Interviewer: What is the target, and where does the binder sit?

Designer: It is FMN reductase (NADPH) 3, possibly just one domain of it. The site is an exposed strand edge flanked by charged helices and loops. Structures and binding effects here are all computed; no binder has been made or tested.

Interviewer: The target sequence is: MSNNLIVGFSGNISRPSSTRRFVESVTEALAKQAGLGHAVFDIEDFGLSLAAARSVADLDPAARRVIRTIIEADALVIGSPTYKGSYTGLFKHVIDLLDPADLRGKPIVLTATGGGDRHSLVVEHQLRPLFAFFEAFVTPTAIYASGRDFIDGAPSPSILGRVNQALGEASLLISARSISAAIAAE

The starting binder is: MSKPKYRVTIFLVDPETGEKKEILVVEAEKYKLKEEDGYLKVIIFEDGDPYNVLSAPKKKVAVEVEEL

The predicted pose of the binder on its target:
């Protein structure tokens, strides 16, 4: 089921967040390219029920609606700030609440932010294997950005080049998924 | 911590049936609704910082705002 949105999900646990800003910009860019709408969520949108939830049923209705919107997205842009060399704990907790089938075949662009270049492999070592478990269609190009990759809050030209490459890959995946759905409906 | 003044509720709307599905409820000090090229953009402000929380074709979205 599709909601005709590109959905961004950022693992930041507080605002303001450079990760949230970056996920917003990438999500908007993909949505414009795909001719779709977009929505962006972060951990704050799950509210107080998230930390205590052991299943989706334990989430309050607002948090369950965020989960549903993510699952129904045409594609996802997923990012996290780097905490202790990985994604945030509450980011992982949200992912733990999903069923494996929820993201199967979903086009996903992965990104992360961190304080320096020493964490540049966090996307490949932490995020990519997580979404491979779900059998999601993660773009080959993913984006790690550090503080020096932002100029007055905007991504540098180098990062924009990576983003554009990932968006081209995501667009192919979105198109391929539409063709597959049309064939299955015959 | 600033006190929110508005509750903004965003629905996806099926344009053929009119059925609404709530996707986000957010409380904010300030909000802005901007229409551009047939799209509705929803911006909320938190401690003076803007967040674009949704943008979608305006006939496929509805927004309700309640003053708190």
């Amino acid at each position: 089921m599709s909601n005709n949105l590109i959905v961004g999900f950022s693992g930041n646990i507080s605002r303001p967040s450079s990760t949230r800003r970056f996920v917003e910009s990438v999500t908007e860019a993909l949505a414009k390219q795909a001719g779709l709408g977009h929505a962006v969520f972060d951990i704050e949108d799950f509210g107080l029920s998230l930390a205590a939830a052991r299943s989706v049923a334990d989430l309050d209705p607002a948090a369950r609606r965020v989960i549903r919107t993510i699952i129904e997205a045409d594609a996802l842009v997923i990012g996290s700030p780097t905490y202790k060399g990985s994604y945030t704990g509450l980011f992982k907790h949200v992912i733990d609440l999903l069923d494996p089938a929820d993201l199967r075949g979903k086009p996903i662009v992965l990104t992360a932010t961190g304080g320096g270049d020493r964490h540049s492999l966090v996307v490949e070592h932490q995020l990519r294997p997580l979404f491979a478990f779900f059998e999601a269609f993660v773009t080959p190009t993913a984006i790690y950005a550090s503080g020096r990759d932002f100029i007055d809050g905007a991504p540098s030209p180098s990062i924009l080049g990576r983003v554009n490459q990932a968006l081209g890959e995501a667009s192919l995946l979105i198109s391929a998924r539409s063709i597959s759905a049309a064939i299955a409906a015959e | 911590m600033s006190k929110p003044k508005y509750r903004v509720t965003i629905f996806l709307v099926d344009p053929e049936t009119g059925e609404k599905k709530e996707i986000l409820v957010v409380e904010a000090e300030k909000y802005k609704l901007k229409e551009e090229d047939g799209y509705l953009k929803v911006i909320i402000f938190e401690d003076g910082d803007p967040y674009n929380v949704l943008s979608a074709p305006k006939k496929k979205v509805a927004v309700e705002v309640e003053e708190l």

How do they meet?

Designer: Binder V53 and S55 form backbone hydrogen bonds with target V40 and H38. Around that strand pairing, binder L12, L24 and L54 rest against target L5, F41 and A39 respectively, with salt bridges nearby. Each round alters the running best, initially this design, and is compared with it.

Interviewer: How would you describe the impact of Y51F/K60R on binding?

Designer: Negative, by prediction. Binder Y51 lies against target R15, R20 and R21. Without the hydroxyl, F51 keeps R15 and R20 but loses R21, as does the backbone of binder P50. Loop position 60 only grazes target N4 either way. The hydroxyl may matter, but the changes are not separated.

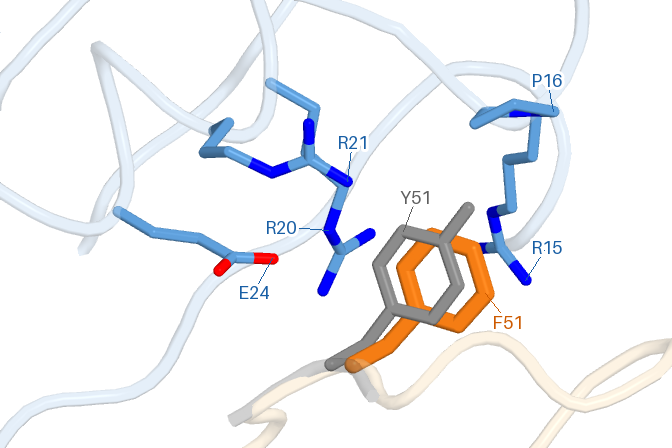
Y51F beside target R15, R20 and R21, with the old side chain gray, the new one orange and target residues blue. These views use one predicted model apiece and draw its polar contacts as dashes; a bond that most other predictions lack is treated as absent in the text.

Interviewer: Is K21Y/I44Q tolerated without loss of affinity?

Designer: No, predicted affinity falls. Binder K21 lies along target R68 and forms a salt bridge with E72, whereas uncharged tyrosine merely brushes R68. Position 44 stays marginal to target R15. Binder N52 gains a backbone hydrogen bond to target R20, while binder Y39 leaves target L36. The missing salt bridge is a plausible cause.

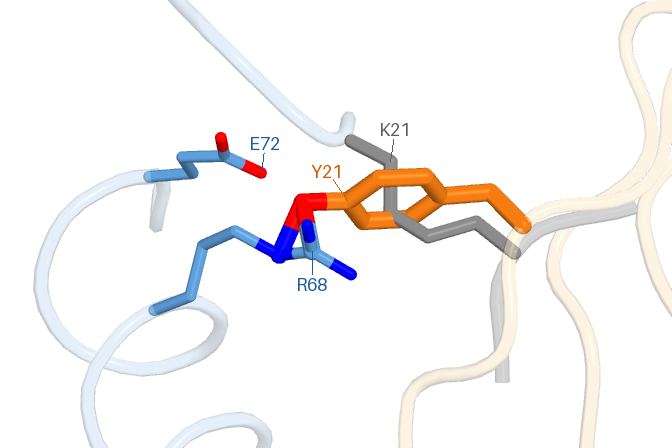
K21Y with target R68 and E72.

Interviewer: What is the expected effect of E22S?

Designer: Essentially none. Binder E22 packs and forms a salt bridge with target R65. Serine substitutes a hydrogen bond and keeps the backbone bond to target R68, so the charge seems dispensable. The running best stays.

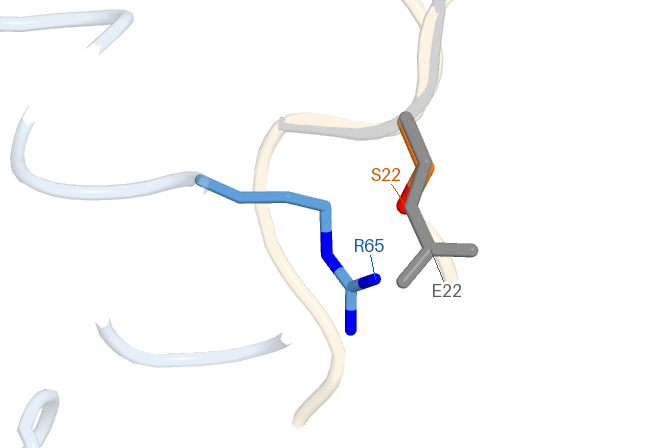
E22S with target R65.

Interviewer: What impact does K21E/E22Y/I23W/Y51Q have?

Designer: A strongly negative one, most likely. The binder can no longer be placed reliably, so there are no new contacts to read. The changes disturb the strand facing target R65, R68 and E72 and remove the ring beside R15 and R20, but none can be blamed individually.

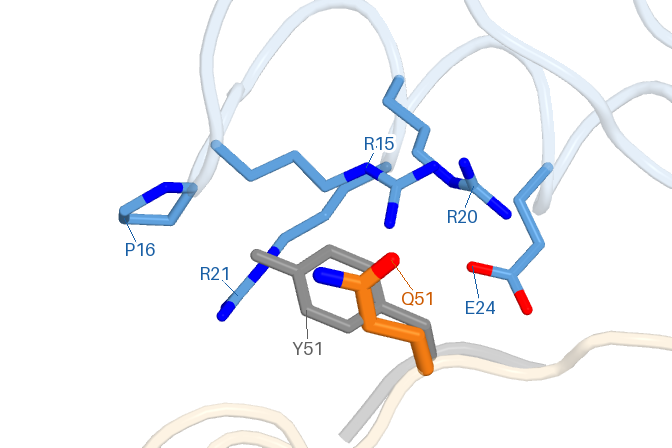
Y51Q near target R15, R20 and R21.

Interviewer: Is L12Q/A56E tolerated?

Designer: No, affinity is predicted to drop. Binder L12 touches target N3 and L5; glutamine stays with N3, bonding to its backbone, but abandons L5. Binder A56 scarcely reaches target L5 and G37, while glutamate presses against both. Binder Y39 also loses target L36. Polar groups may suit the greasy L5 patch poorly.

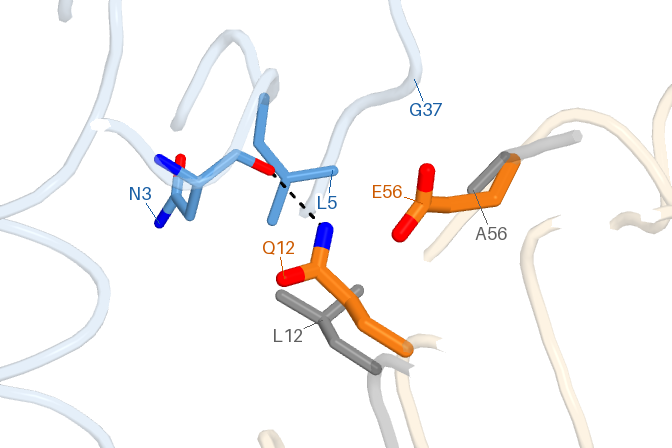
L12Q and A56E with target N3, L5 and G37.

Interviewer: What should we expect from A56D alone?

Designer: Weaker predicted binding. Aspartate also sits against target L5 and G37, and binder L24 picks up target D45. Added contact does not help, probably because a carboxylate gives up water there without finding a charged partner. That could explain part of the previous round too.

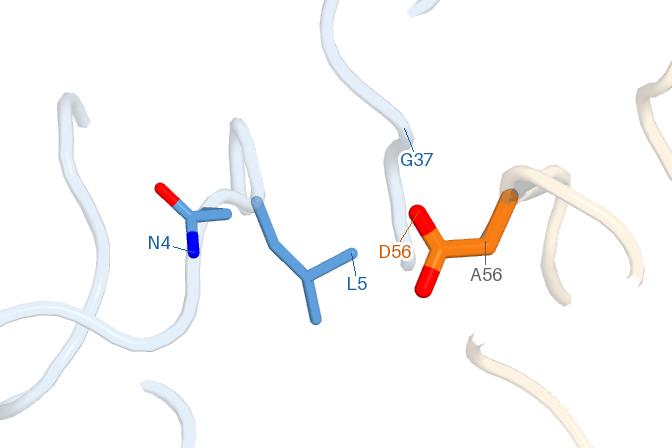
A56D with target N4, L5 and G37.

Interviewer: How does P57L affect binding?

Designer: Negligibly, most likely. Binder P57 only skims target G37, and leucine finds no lasting partner. Binder Y39 slips off target L36 again, so that contact appears inessential. The change is not kept.

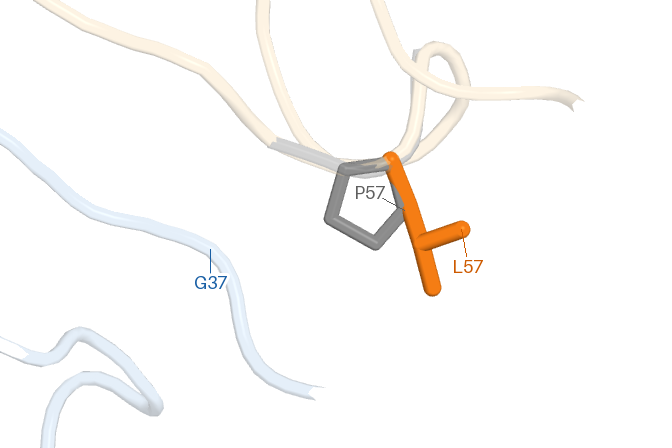
P57L with target G37.

Interviewer: Does affinity survive L24A/E46N/N52Y/L54F?

Designer: No, the predicted loss is large, and the binding position becomes uncertain. Beforehand, binder L24 covers target F41, binder E46 pairs with target R15, and binder N52 and L54 lie along the target strand. Shrinking one hydrophobic side chain and removing a salt bridge while adding bulky rings may be too much, but the culprit is unresolved.

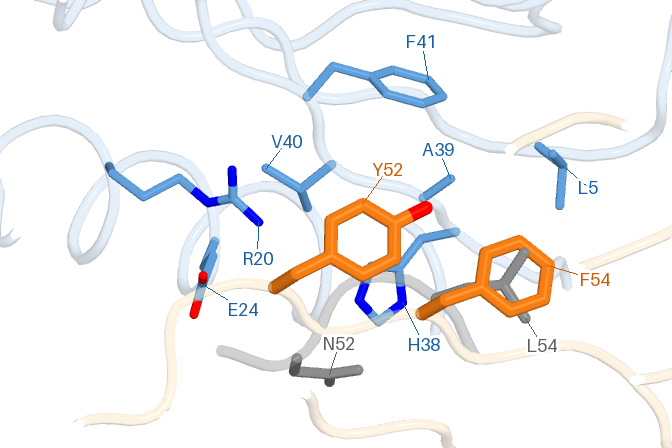
N52Y and L54F, laid onto the earlier design's pose, near target R20, E24, H38, A39 and F41.

Interviewer: What is the expected effect of L12Y?

Designer: It is expected to diminish binding sharply. Tyrosine meets target N4 instead of N3 and L5, and the interface rearranges. Binder K21 leaves target R68 and E72 for the backbone of S2, binder I23 meets target N3, and binder R7 approaches the like-charged target R65. I infer that the ring is too large for this spot.

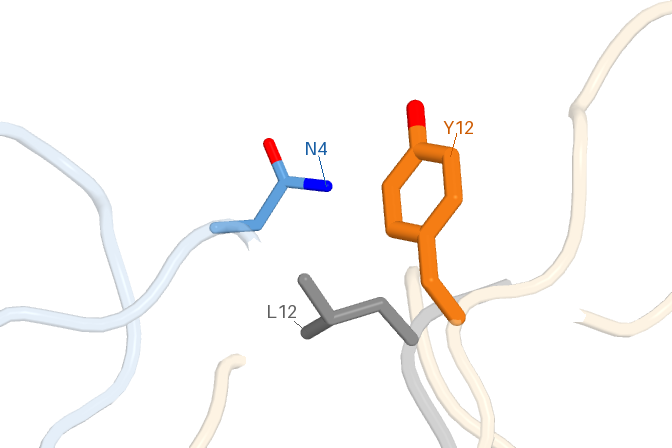
L12Y with target N4, the old binder laid onto the new pose.

Interviewer: And the impact of K21E by itself?

Designer: Negligible, by prediction, so it is not kept. Lysine attracts target E72 while sitting near the positive R68; glutamate pairs with R68 while sitting near the negative E72. Binder L12 loses target N3. Either charge finds a partner here, which tyrosine did not.

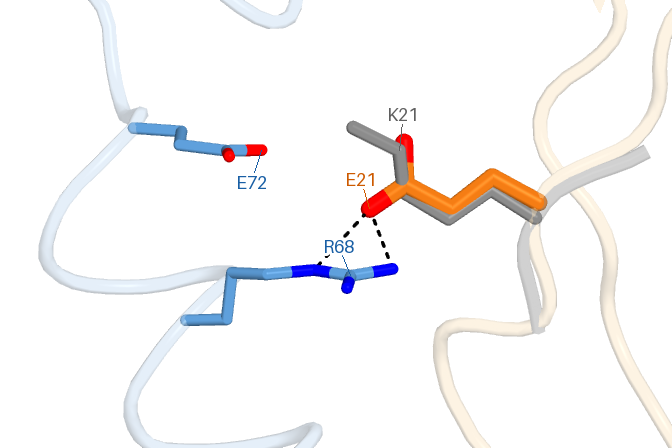
K21E between target R68 and E72.

Interviewer: Is Y51F/L54E tolerated?

Designer: No, predicted affinity falls steeply, and no dependable complex emerges. Binder L54 normally covers target A39, so glutamate would put a charge on a nonpolar surface beside the strand pairing. Y51F did less harm in the first round's combination, which makes L54E the likelier cause.

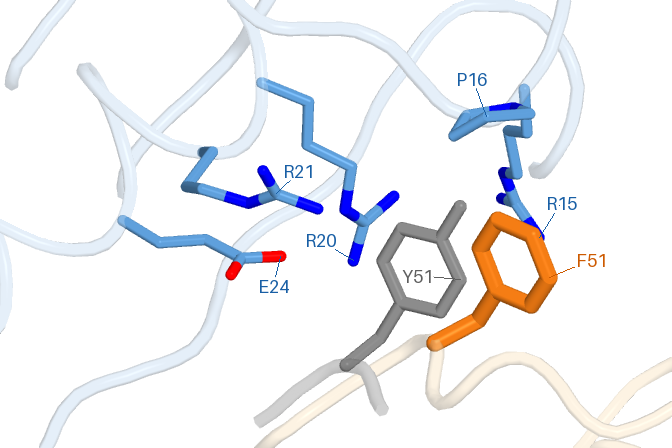
Y51F near target R15, R20 and R21.

Interviewer: What do you expect from L54F/K60T?

Designer: Enhanced binding, in the model. Binder F54 spans target L5 as well as A39, and neighbouring binder S55 adds hydrogen bonds to target H38. T60 gives up the faint touch on target N4. Wider hydrophobic coverage is a plausible reason, though the ring is not tried alone. Both changes enter the running best.

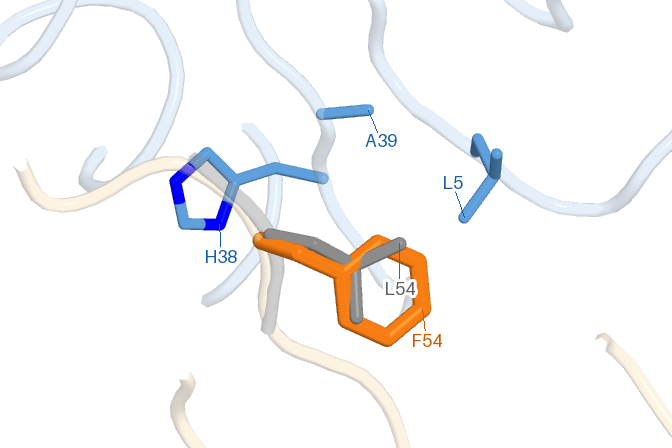
L54F with target L5, H38 and A39.

Interviewer: How would you describe the impact of L24M?

Designer: Positive, most likely. Binder L24 rests on target F41, and the longer, flexible methionine reaches A39 too. Binder N52 also gains a backbone hydrogen bond to target H38. Methionine seems to fit this nonpolar surface better, and it is carried forward.

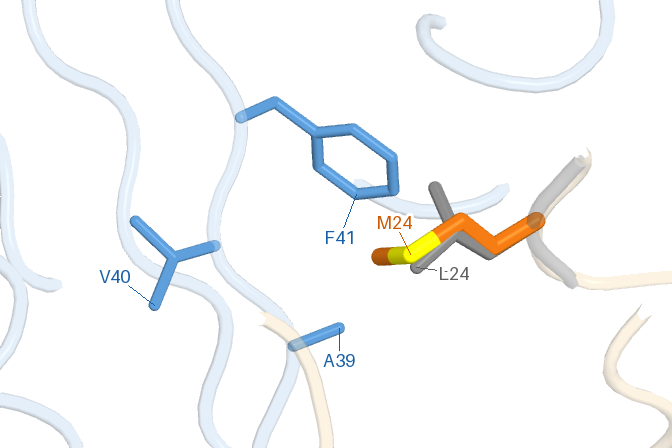
L24M with target A39, V40 and F41.

Interviewer: Is Y39F/E46R/T60R/V61A tolerated?

Designer: Yes, and predicted affinity even improves. Binder F39 still leans on target L36, without the tyrosine's hydrogen bond to its backbone. Binder E46 pairs with target R15 near the like-charged E44; arginine instead bridges to E44 and lies along R15 despite their shared charge. R60 grazes target N4, and position 61 has no stable contact either way. Binder S55 adds a bond to the backbone of target H38, while binder F54 loses its packing on target L5 and A39. No single change can take the credit, and all become part of the running best.

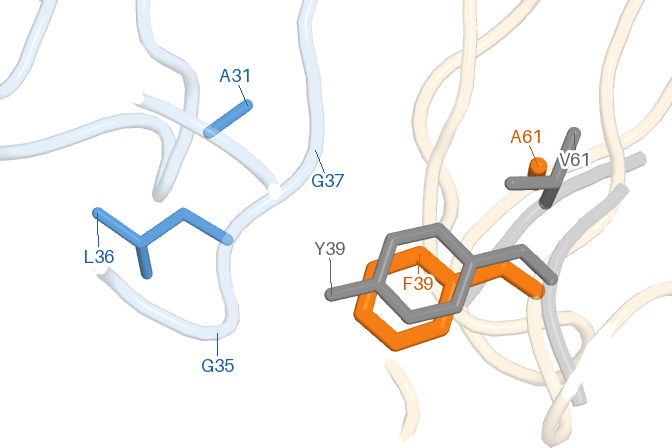
Y39F and V61A, with target A31, G35, L36 and G37.

Interviewer: What is the expected effect of S55D?

Designer: It is expected to diminish binding. Binder S55 bonds with target H38 through both backbone and side chain. Aspartate keeps most of that and packs against H38, but brings a negative charge close to target E28. Repulsion is the likely cost, so serine stays.

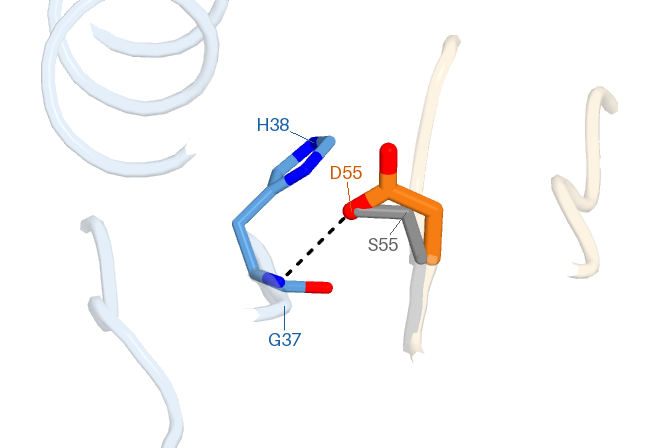
S55D with target G37 and H38.

Interviewer: What impact does L12T/E22N have?

Designer: Next to none is predicted. Binder T12 touches target L5 as leucine does, and binder F54 regains L5. Binder N22 loses the salt bridge to target R65 but keeps the packing and the backbone bond to R68, echoing the serine result. Neither change is kept.

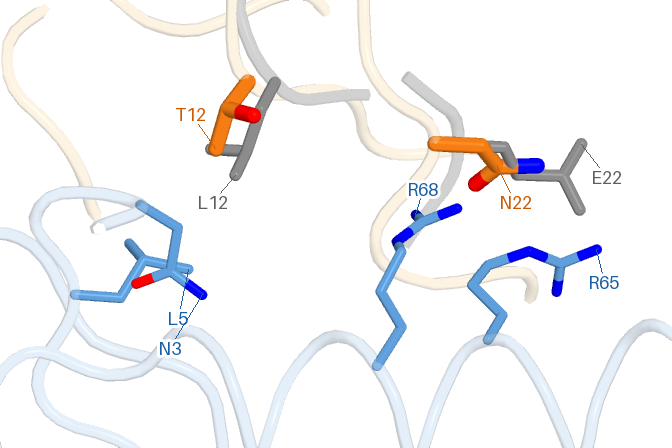
E22N and L12T with target N3, L5, R65 and R68.

Interviewer: Which design comes out best overall?

Designer: The one from round fourteen, which differs from the start by L24M/Y39F/E46R/L54F/K60R/V61A. It is predicted to bind far better than the start, with a confidently modelled interface.

Its sequence is: MSKPKYRVTIFLVDPETGEKKEIMVVEAEKYKLKEEDGFLKVIIFRDGDPYNVFSAPKKRAAVEVEEL

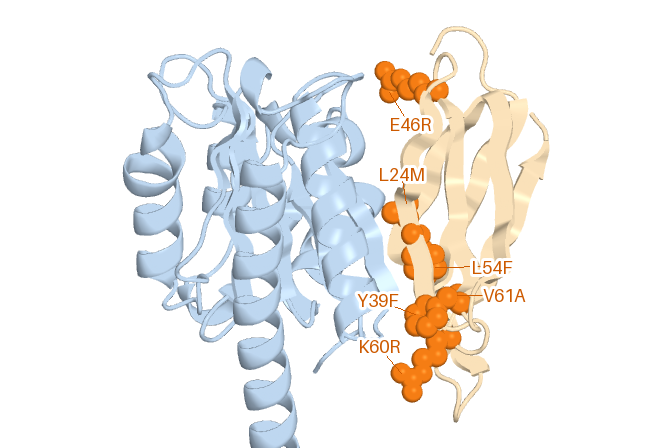
The final complex, with the target pale blue, the binder pale orange and side chains that differ from the start as orange spheres.

Interviewer: So what does this target want from a binder?

Designer: The predictions favor a strand pairing, binder V53 and S55 against target V40 and H38, with a small neutral hydrogen-bonding side chain at 55. Beside it they favor hydrophobic residues: methionine at binder 24 over target F41, leucine or threonine at 12 by target L5, and probably phenylalanine at 54, although its contacts vary between models.

Around the rim, the favored designs keep tyrosine at binder 51 against target R15 and R20, an aromatic ring at 39 on target L36, and K41 paired with target E28. They carry arginine at 46 beside target E44, though its own contribution is unproven. Binder 21 takes either charge between target R68 and E72, and 22 accepts small polar residues.

The predictions argue against acidic side chains at binder 55 and 56, and probably 54, and against a bulky ring at 12.